# Shaping a minibinder against Mediator subunit 21

The target is Mediator of RNA polymerase II transcription subunit 21, from Collybiopsis luxurians FD-317 M1.

Target sequence: MSNRVSPTNSSSEADFQQPPPTIAQVVQRNQAILRNVVALSSGAYPTAVASVIVQEETEQLLRKNAIDHRMITRDYKRTVDHLKETMAKQKEAIASLEEILAVFEAIQGN

Starting binder: DKLEEAKKILEQFKEEMAEIKEKTLEVLDKGEENPGDPGNIIEGIEELEELEESFDELTDKYVKEILKILS

Backbone model:
Amino acid sequence: MSNRVSPTNSSSEADFQQPPPTIAQVVQRNQAILRNVVALSSGAYPTAVASVIVQEETEQLLRKNAIDHRMITRDYKRTVDHLKETMAKQKEAIASLEEILAVFEAIQGN
Amino acid sequence: DKLEEAKKILEQFKEEMAEIKEKTLEVLDKGEENPGDPGNIIEGIEELEELEESFDELTDKYVKEILKILS
């Protein structure tokens, strides 16, 4: 049982409390979806109302997965962009070191 | 002498940098092949962040080493 921080009435706290999903969270949600799908397919629910409630719950879980997928895809692209910037900076660092070594070689060669 | 040692170390820096760059391209290729599985995307993010840290650590190590030799 996890207790969420319930600060005083701030709705912007929900945005801060939506971190990227972990692998464990993704696995848990996928397992819940699978259980619901199997139960629906096997006729486990005795009434149409019960079946509709579970279908709606499952659709909400699938929507959360779609949102999470978009969020982690954006994080992936941002991570790639950061890495490209880092690689460009390191390429420039190597070029600068080559220039420094060339200057030292010229001084020594005199 | 010092200059020749610094050149040798710069070559090592370039070689190790090329190895990390090759690993990075492999991770990026895997990400393009398997875009639908959230677990694989999260793993890819973790791998890329680890590679970025390796780039930074390697650069800091070799820049310091070369400048120390030249001082």

All structures and outcomes here are computed, and none has been confirmed by experiment.

## The two ends and the polar middle

Does the binder mutant with I42V and L70I bind more strongly or more weakly than the starting design?

Prediction: Neither; about equal. Near the start of binder helix 2, the shorter V42 loses target P21 but still meets I23 and I72. At the far end, I70 covers target L101 and F104, as leucine does. Both sites seem to tolerate a similar aliphatic side chain. The starting design remains the running best.

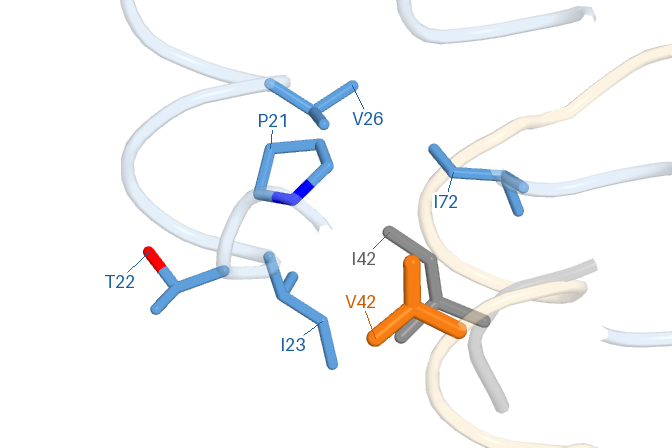
I42V near target P21, I23 and I72, with the old side chain gray, the new one orange and target residues blue. Only one of the repeated predictions is pictured each time, with dashes for its possible hydrogen bonds; the text follows the consensus of the predictions, so the two can differ.

What is the likely effect of E52D?

Prediction: Likely no real change in binding. Midway along helix 2, E52 lies against target H82, L83 and T86 and hydrogen-bonds to T86. The shorter aspartate trades packing against H82 for a hydrogen bond to it, apparently an even exchange. E52 stays.

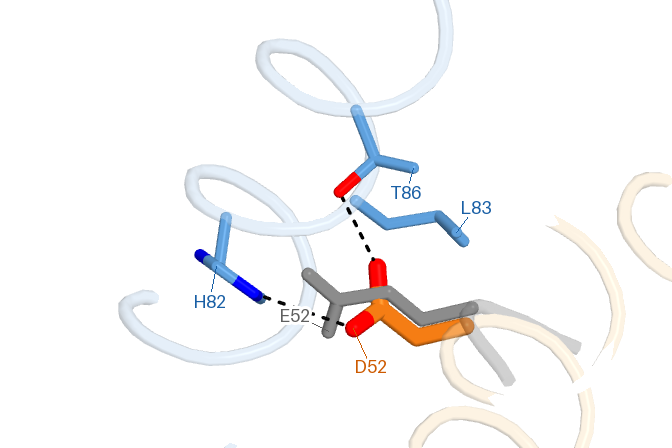
E52D with target H82, L83 and T86.

Is the mutant with K7Y and G44W worth synthesizing for tighter binding?

Prediction: Probably not; binding looks unchanged. In helix 1, Y7 swaps a salt bridge with target E105 for a hydrogen bond and adds contact with L101. In helix 2, W44 rests on target Y76, which glycine only grazes. The added contact brings no net benefit, and neither replacement is kept.

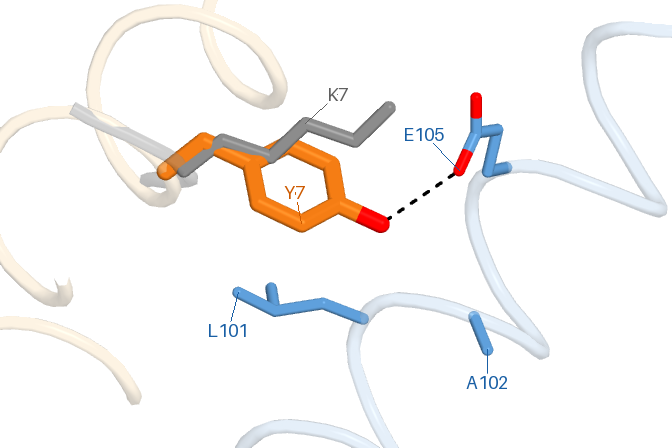
K7Y beside target L101, A102 and E105.

## The stretch from target Y76 to Q90

Do L48F and E52T leave binding better or worse than in the running best?

Prediction: Worse. Binder L48 sits against target Y76 and T79, one helical turn from E52. The mutant cannot be placed on the target with confidence, so its contacts offer no explanation. The ring might crowd the interface, or threonine might be too short to reach its partners. Both replacements are dropped.

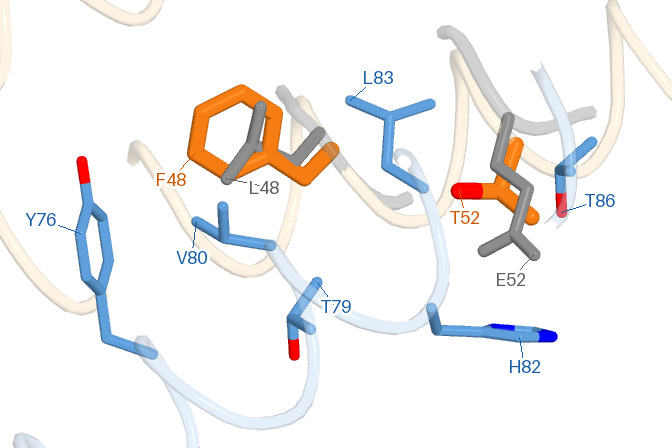
L48F and E52T with target Y76, T79, H82, L83 and T86.

Would F55L be worth keeping for binding purposes?

Prediction: Yes, binding improves with it. In helix 2, F55 touches target L83, M87 and Q90. Leucine exchanges L83 for T86 while retaining the other two and a backbone hydrogen bond with Q90. The smaller side chain may fit between the helices more easily than a rigid ring. This mutant becomes the running best.

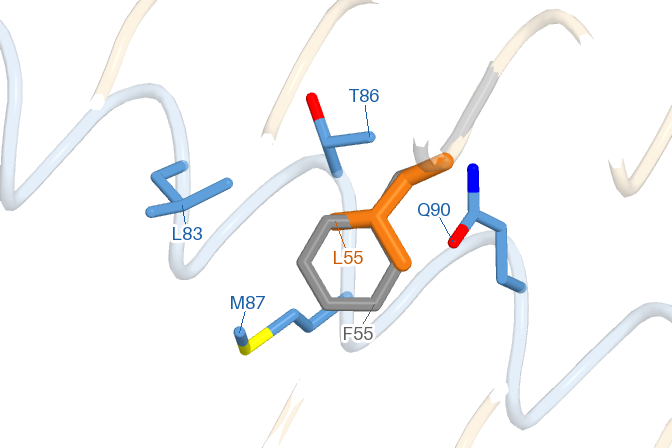
F55L among target L83, T86, M87 and Q90.

Is binding stronger or weaker with L28A?

Prediction: Weaker. Late in helix 1, L28 covers target V80, which alanine cannot reach. The binder backbone at 27 and 28 gains hydrogen bonds with target Y76, but binder E52 also loses packing against H82 and T86. The polar gains seem a poor substitute for hydrophobic contact, and L28 stays.

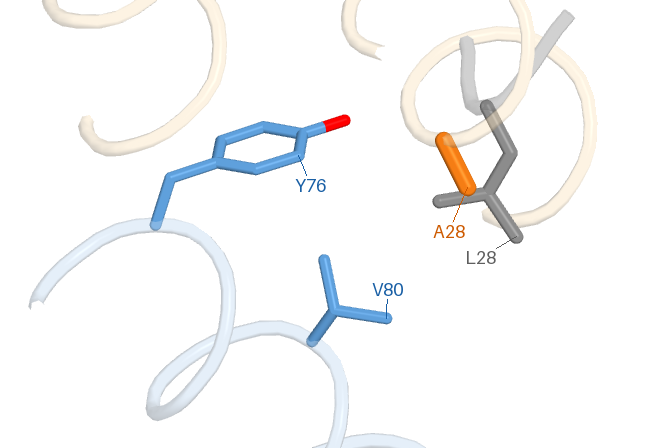
L28A near target Y76 and V80.

## Along binder helix 2

What are I41L and I42L likely to do together?

Prediction: Likely a gain in binding. Position 41 shifts from target H69 to T73 while keeping I72 and Y76, and position 42 still meets I23 and I72. Leucine branches farther from the backbone than isoleucine and favors helices more, so fit or helix stability may improve. Neither replacement can be credited alone, and both enter the running best.

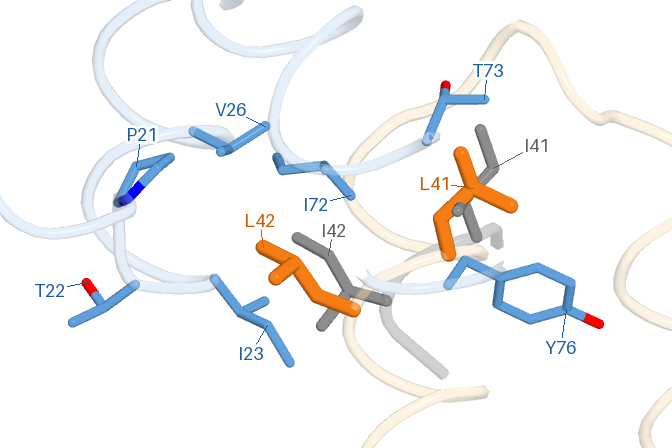
I41L and I42L with target I23, I72, T73 and Y76.

Is the D60E mutant worth making if the goal is tighter binding?

Prediction: Probably not; binding looks the same. Neither acid holds a consistent contact with the target from this spot on helix 2, and the charge is conserved. D60 stays.

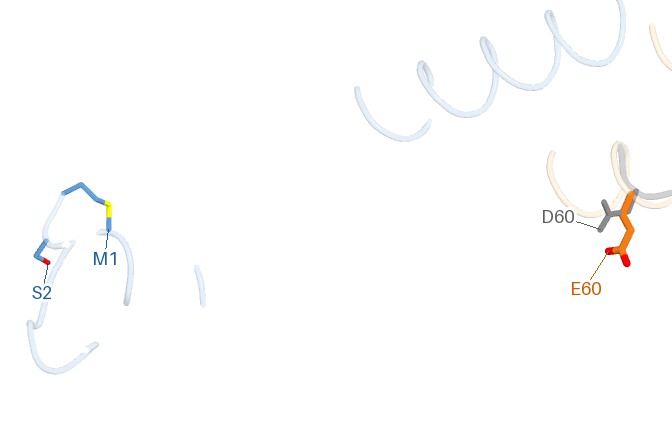
D60E with target M1 and S2.

Does G39V leave the binder better or worse off than the running best?

Prediction: Better for binding. Glycine, near the start of helix 2, only brushes target V26, whereas valine nestles against both I23 and V26. It probably covers hydrophobic surface that glycine leaves open. G39V joins the running best.

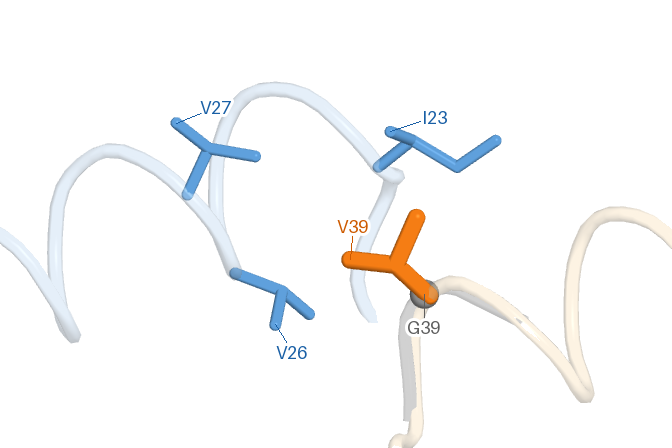
G39V facing target I23, V26 and V27.

## The polar middle and the loop region

If F13Y and E52D were adopted, would they be worth keeping?

Prediction: Not especially; binding barely changes. In helix 1, Y13 keeps phenylalanine's contacts with target I94 and L97 and adds a hydrogen bond to Q90. D52 preserves the bonds E52 now makes to target H82 and T86. However, binder D56 loses its hydrogen bond to Q90, so the gains and losses may cancel. Neither replacement is carried forward.

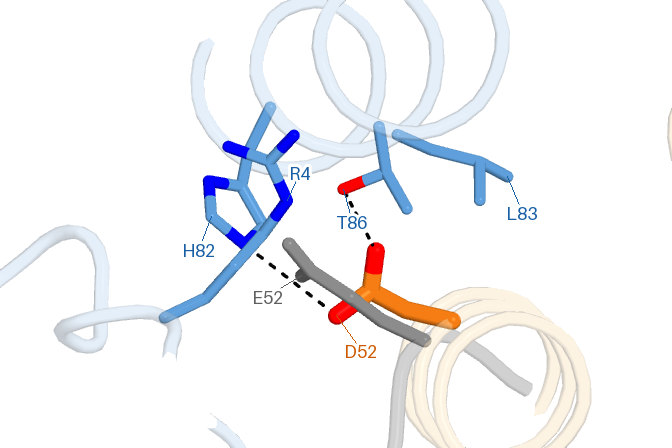
E52D with target R4, H82, L83 and T86.

Is the mutant with P35W and E52D a stronger or weaker binder?

Prediction: Neither; about equal. In the binder's loop, W35 retains a backbone hydrogen bond with target H69 and spreads over T73, Y76 and K77, while binder L41 loses T73. D52 again bonds to target H82 and T86. As with the mutant containing W44, extra aromatic contact near Y76 brings no evident gain. The running best stands.

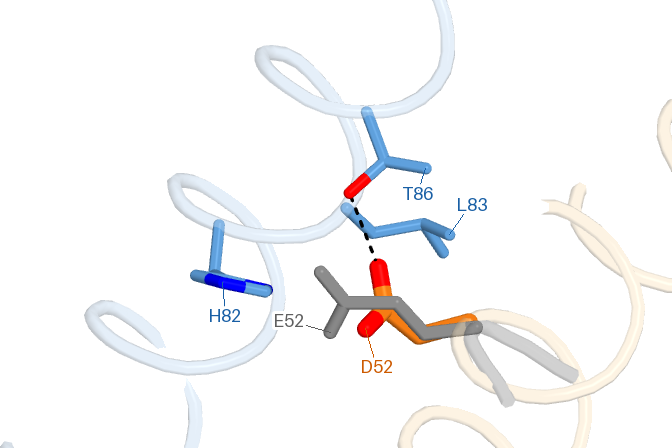
E52D next to target H82, L83 and T86.

What is the likely effect of L42Y?

Prediction: Likely a large loss in binding. Tyrosine keeps leucine's contacts with target I23 and I72, adds P21 and hydrogen-bonds to its backbone. Those contacts alone do not explain the loss. Since isoleucine, valine and leucine are all accommodated here, the bulky, polar-tipped ring may strain the fit. L42 stays.

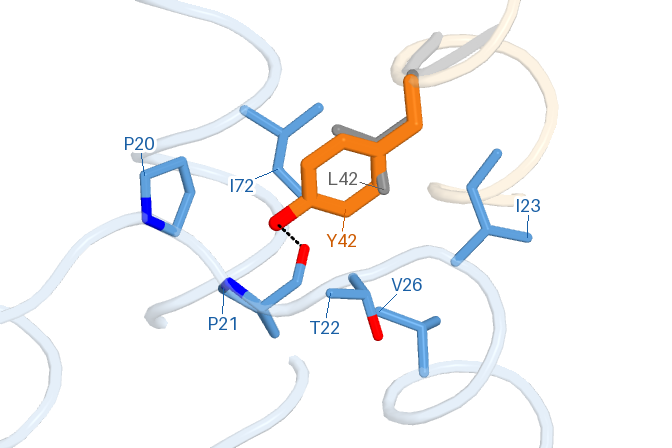
L42Y near target P21, I23 and I72.

Is the mutant with D1N and P38N worth synthesizing for tighter binding?

Prediction: Yes, likely worth it. At the binder's N-terminus, D1 just skims target Q108 and N1 finds no regular partner. At the start of helix 2, P38 rests on target V26 and H69. N38 instead lies against H69 and I72, hydrogen-bonding to H69 and the backbone of N65, while binder P35 loses its bond to H69.

The amide offers hydrogen bonds that proline's ring cannot, a plausible source of the gain, though neither replacement is tested alone. Both enter the running best.

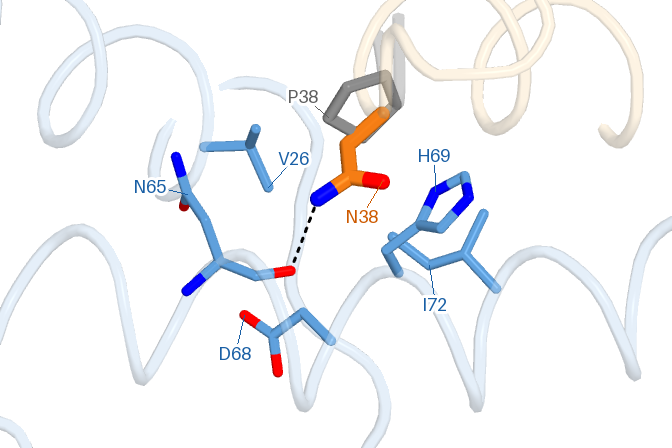
P38N with target V26, N65, H69 and I72.

## From target I23 to L97

Do I20Q and L42F leave binding better or worse than in the running best?

Prediction: Worse. In helix 1, I20 has only a glancing contact with target M87, and Q20 has no lasting one. F42 adds target T22 to I23 and I72, but binder V39 loses target V26 and V27. Together with L42Y, this suggests that a ring is too bulky here, although I20Q may contribute. Both are dropped.

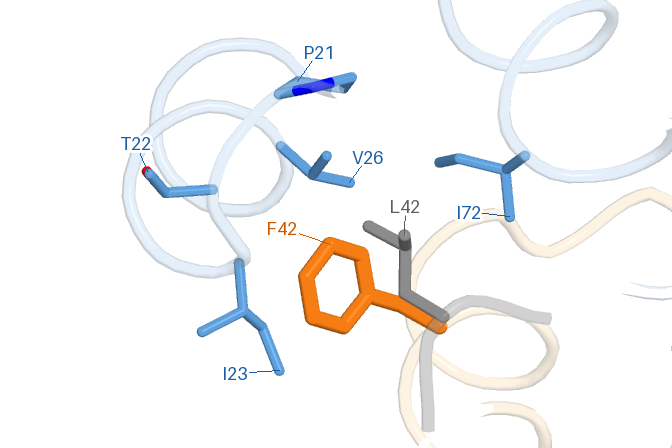
L42F beside target T22, I23, V26 and I72.

Would F13Y and T59Q be worth keeping for binding purposes?

Prediction: Not especially; binding hardly moves. Y13 gains a hydrogen bond to target Q90 and keeps I94 but loses L97. On helix 2, Q59 still touches Q90 but lacks threonine's hydrogen bond. Q90 in effect changes partners, and neither replacement is kept.

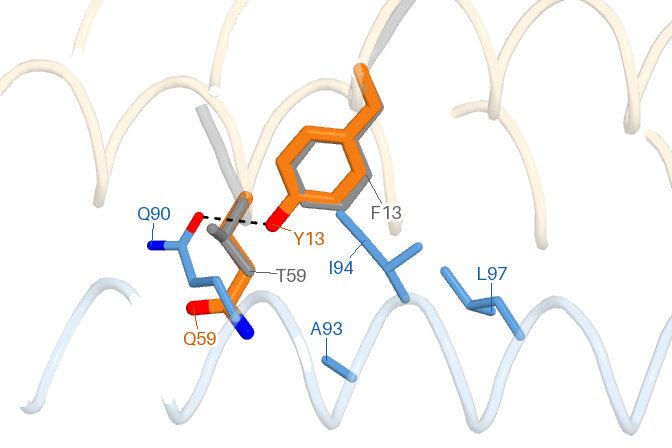
F13Y and T59Q with target Q90, I94 and L97.

Does L41P make binding stronger or weaker?

Prediction: Much weaker. Proline retains target I72 but loses Y76, and binder N38 loses its hold on target N65 and H69. Lacking a backbone NH, proline probably distorts the start of helix 2, disturbing a neighbor as well as shrinking the hydrophobic contact. L41 stays.

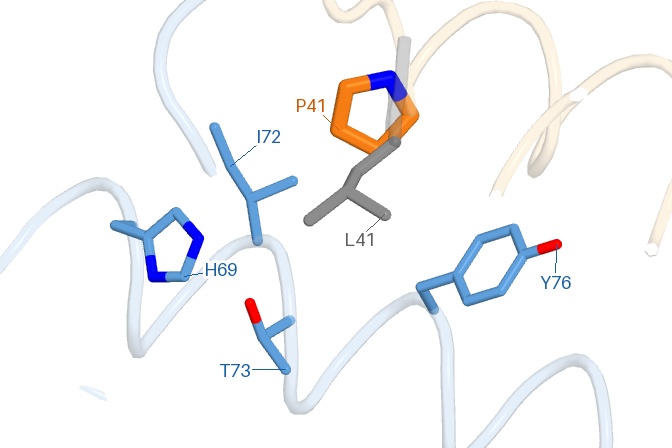
L41P near target H69, I72 and Y76.

What is the likely effect of M17Q with E52R?

Prediction: Likely no real change in binding. In helix 1, Q17 gives up methionine's contact with target I94 and gains a hydrogen bond to Q90. R52 still lies along target H82, L83 and T86, bonding to H82 but no longer to T86. Tolerance of this reversal suggests that negative charge is not essential at 52. Neither replacement is adopted.

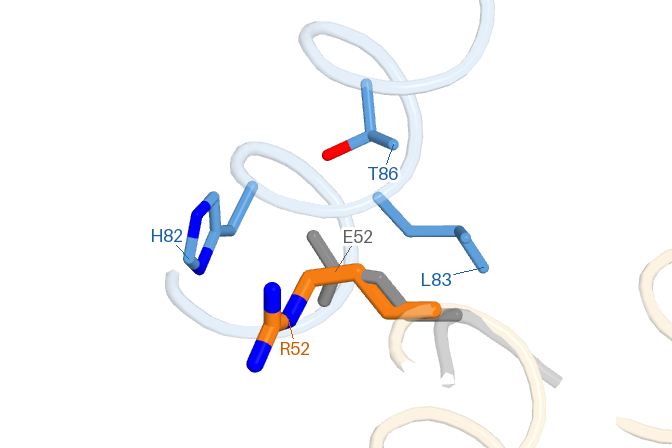
E52R with target H82, L83 and T86.

## The whole interface

The best design overall carries D1N, P38N, G39V, I41L, I42L and F55L. It is predicted to bind far better than the starting design, with a confidently modelled interface.

Final binder: NKLEEAKKILEQFKEEMAEIKEKTLEVLDKGEENPGDNVNLLEGIEELEELEESLDELTDKYVKEILKILS

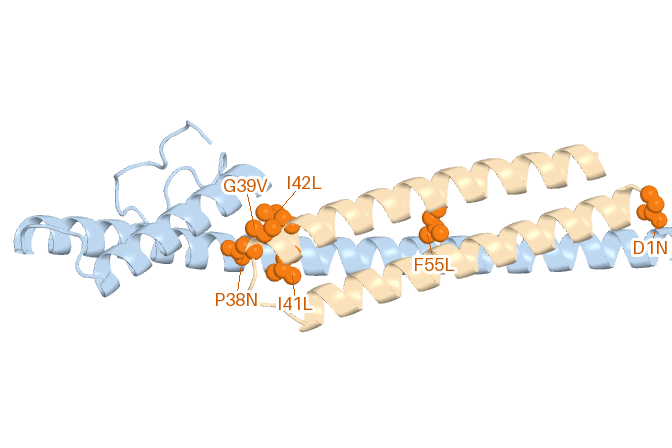
The final complex, with the target pale blue, the binder pale orange and side chains that differ from the start as orange spheres.

The predictions favor moderate-sized aliphatic side chains on helix 2: valine at 39 against target V26 and V27, leucine at 41 against I72 and Y76, leucine at 42 against I23 and I72, and leucine at 55 against T86, M87 and Q90. They also favor keeping binder L28 on target Y76 and V80. Binder L48 bridges target Y76, T79 and L83, while binder L3, L10, F13, I66 and L70 cover the hydrophobic strip from target I94 to F104, though most of these are not varied.

Polar side chains suit the polar spots. The favored design has N38 bonding to target N65 and H69, and salt bridges from binder K7 and K14 to target E105 and E98. Position 52 accepts glutamate, aspartate or arginine, each able to bond to target H82, and reshuffling the hydrogen bonds around target Q90 makes little predicted difference.

The predictions argue against proline at 41, aromatic rings at 42, alanine at 28 and the combination of L48F with E52T. They give little reason to add large rings simply for more contact, and favor side chains sized to the space available.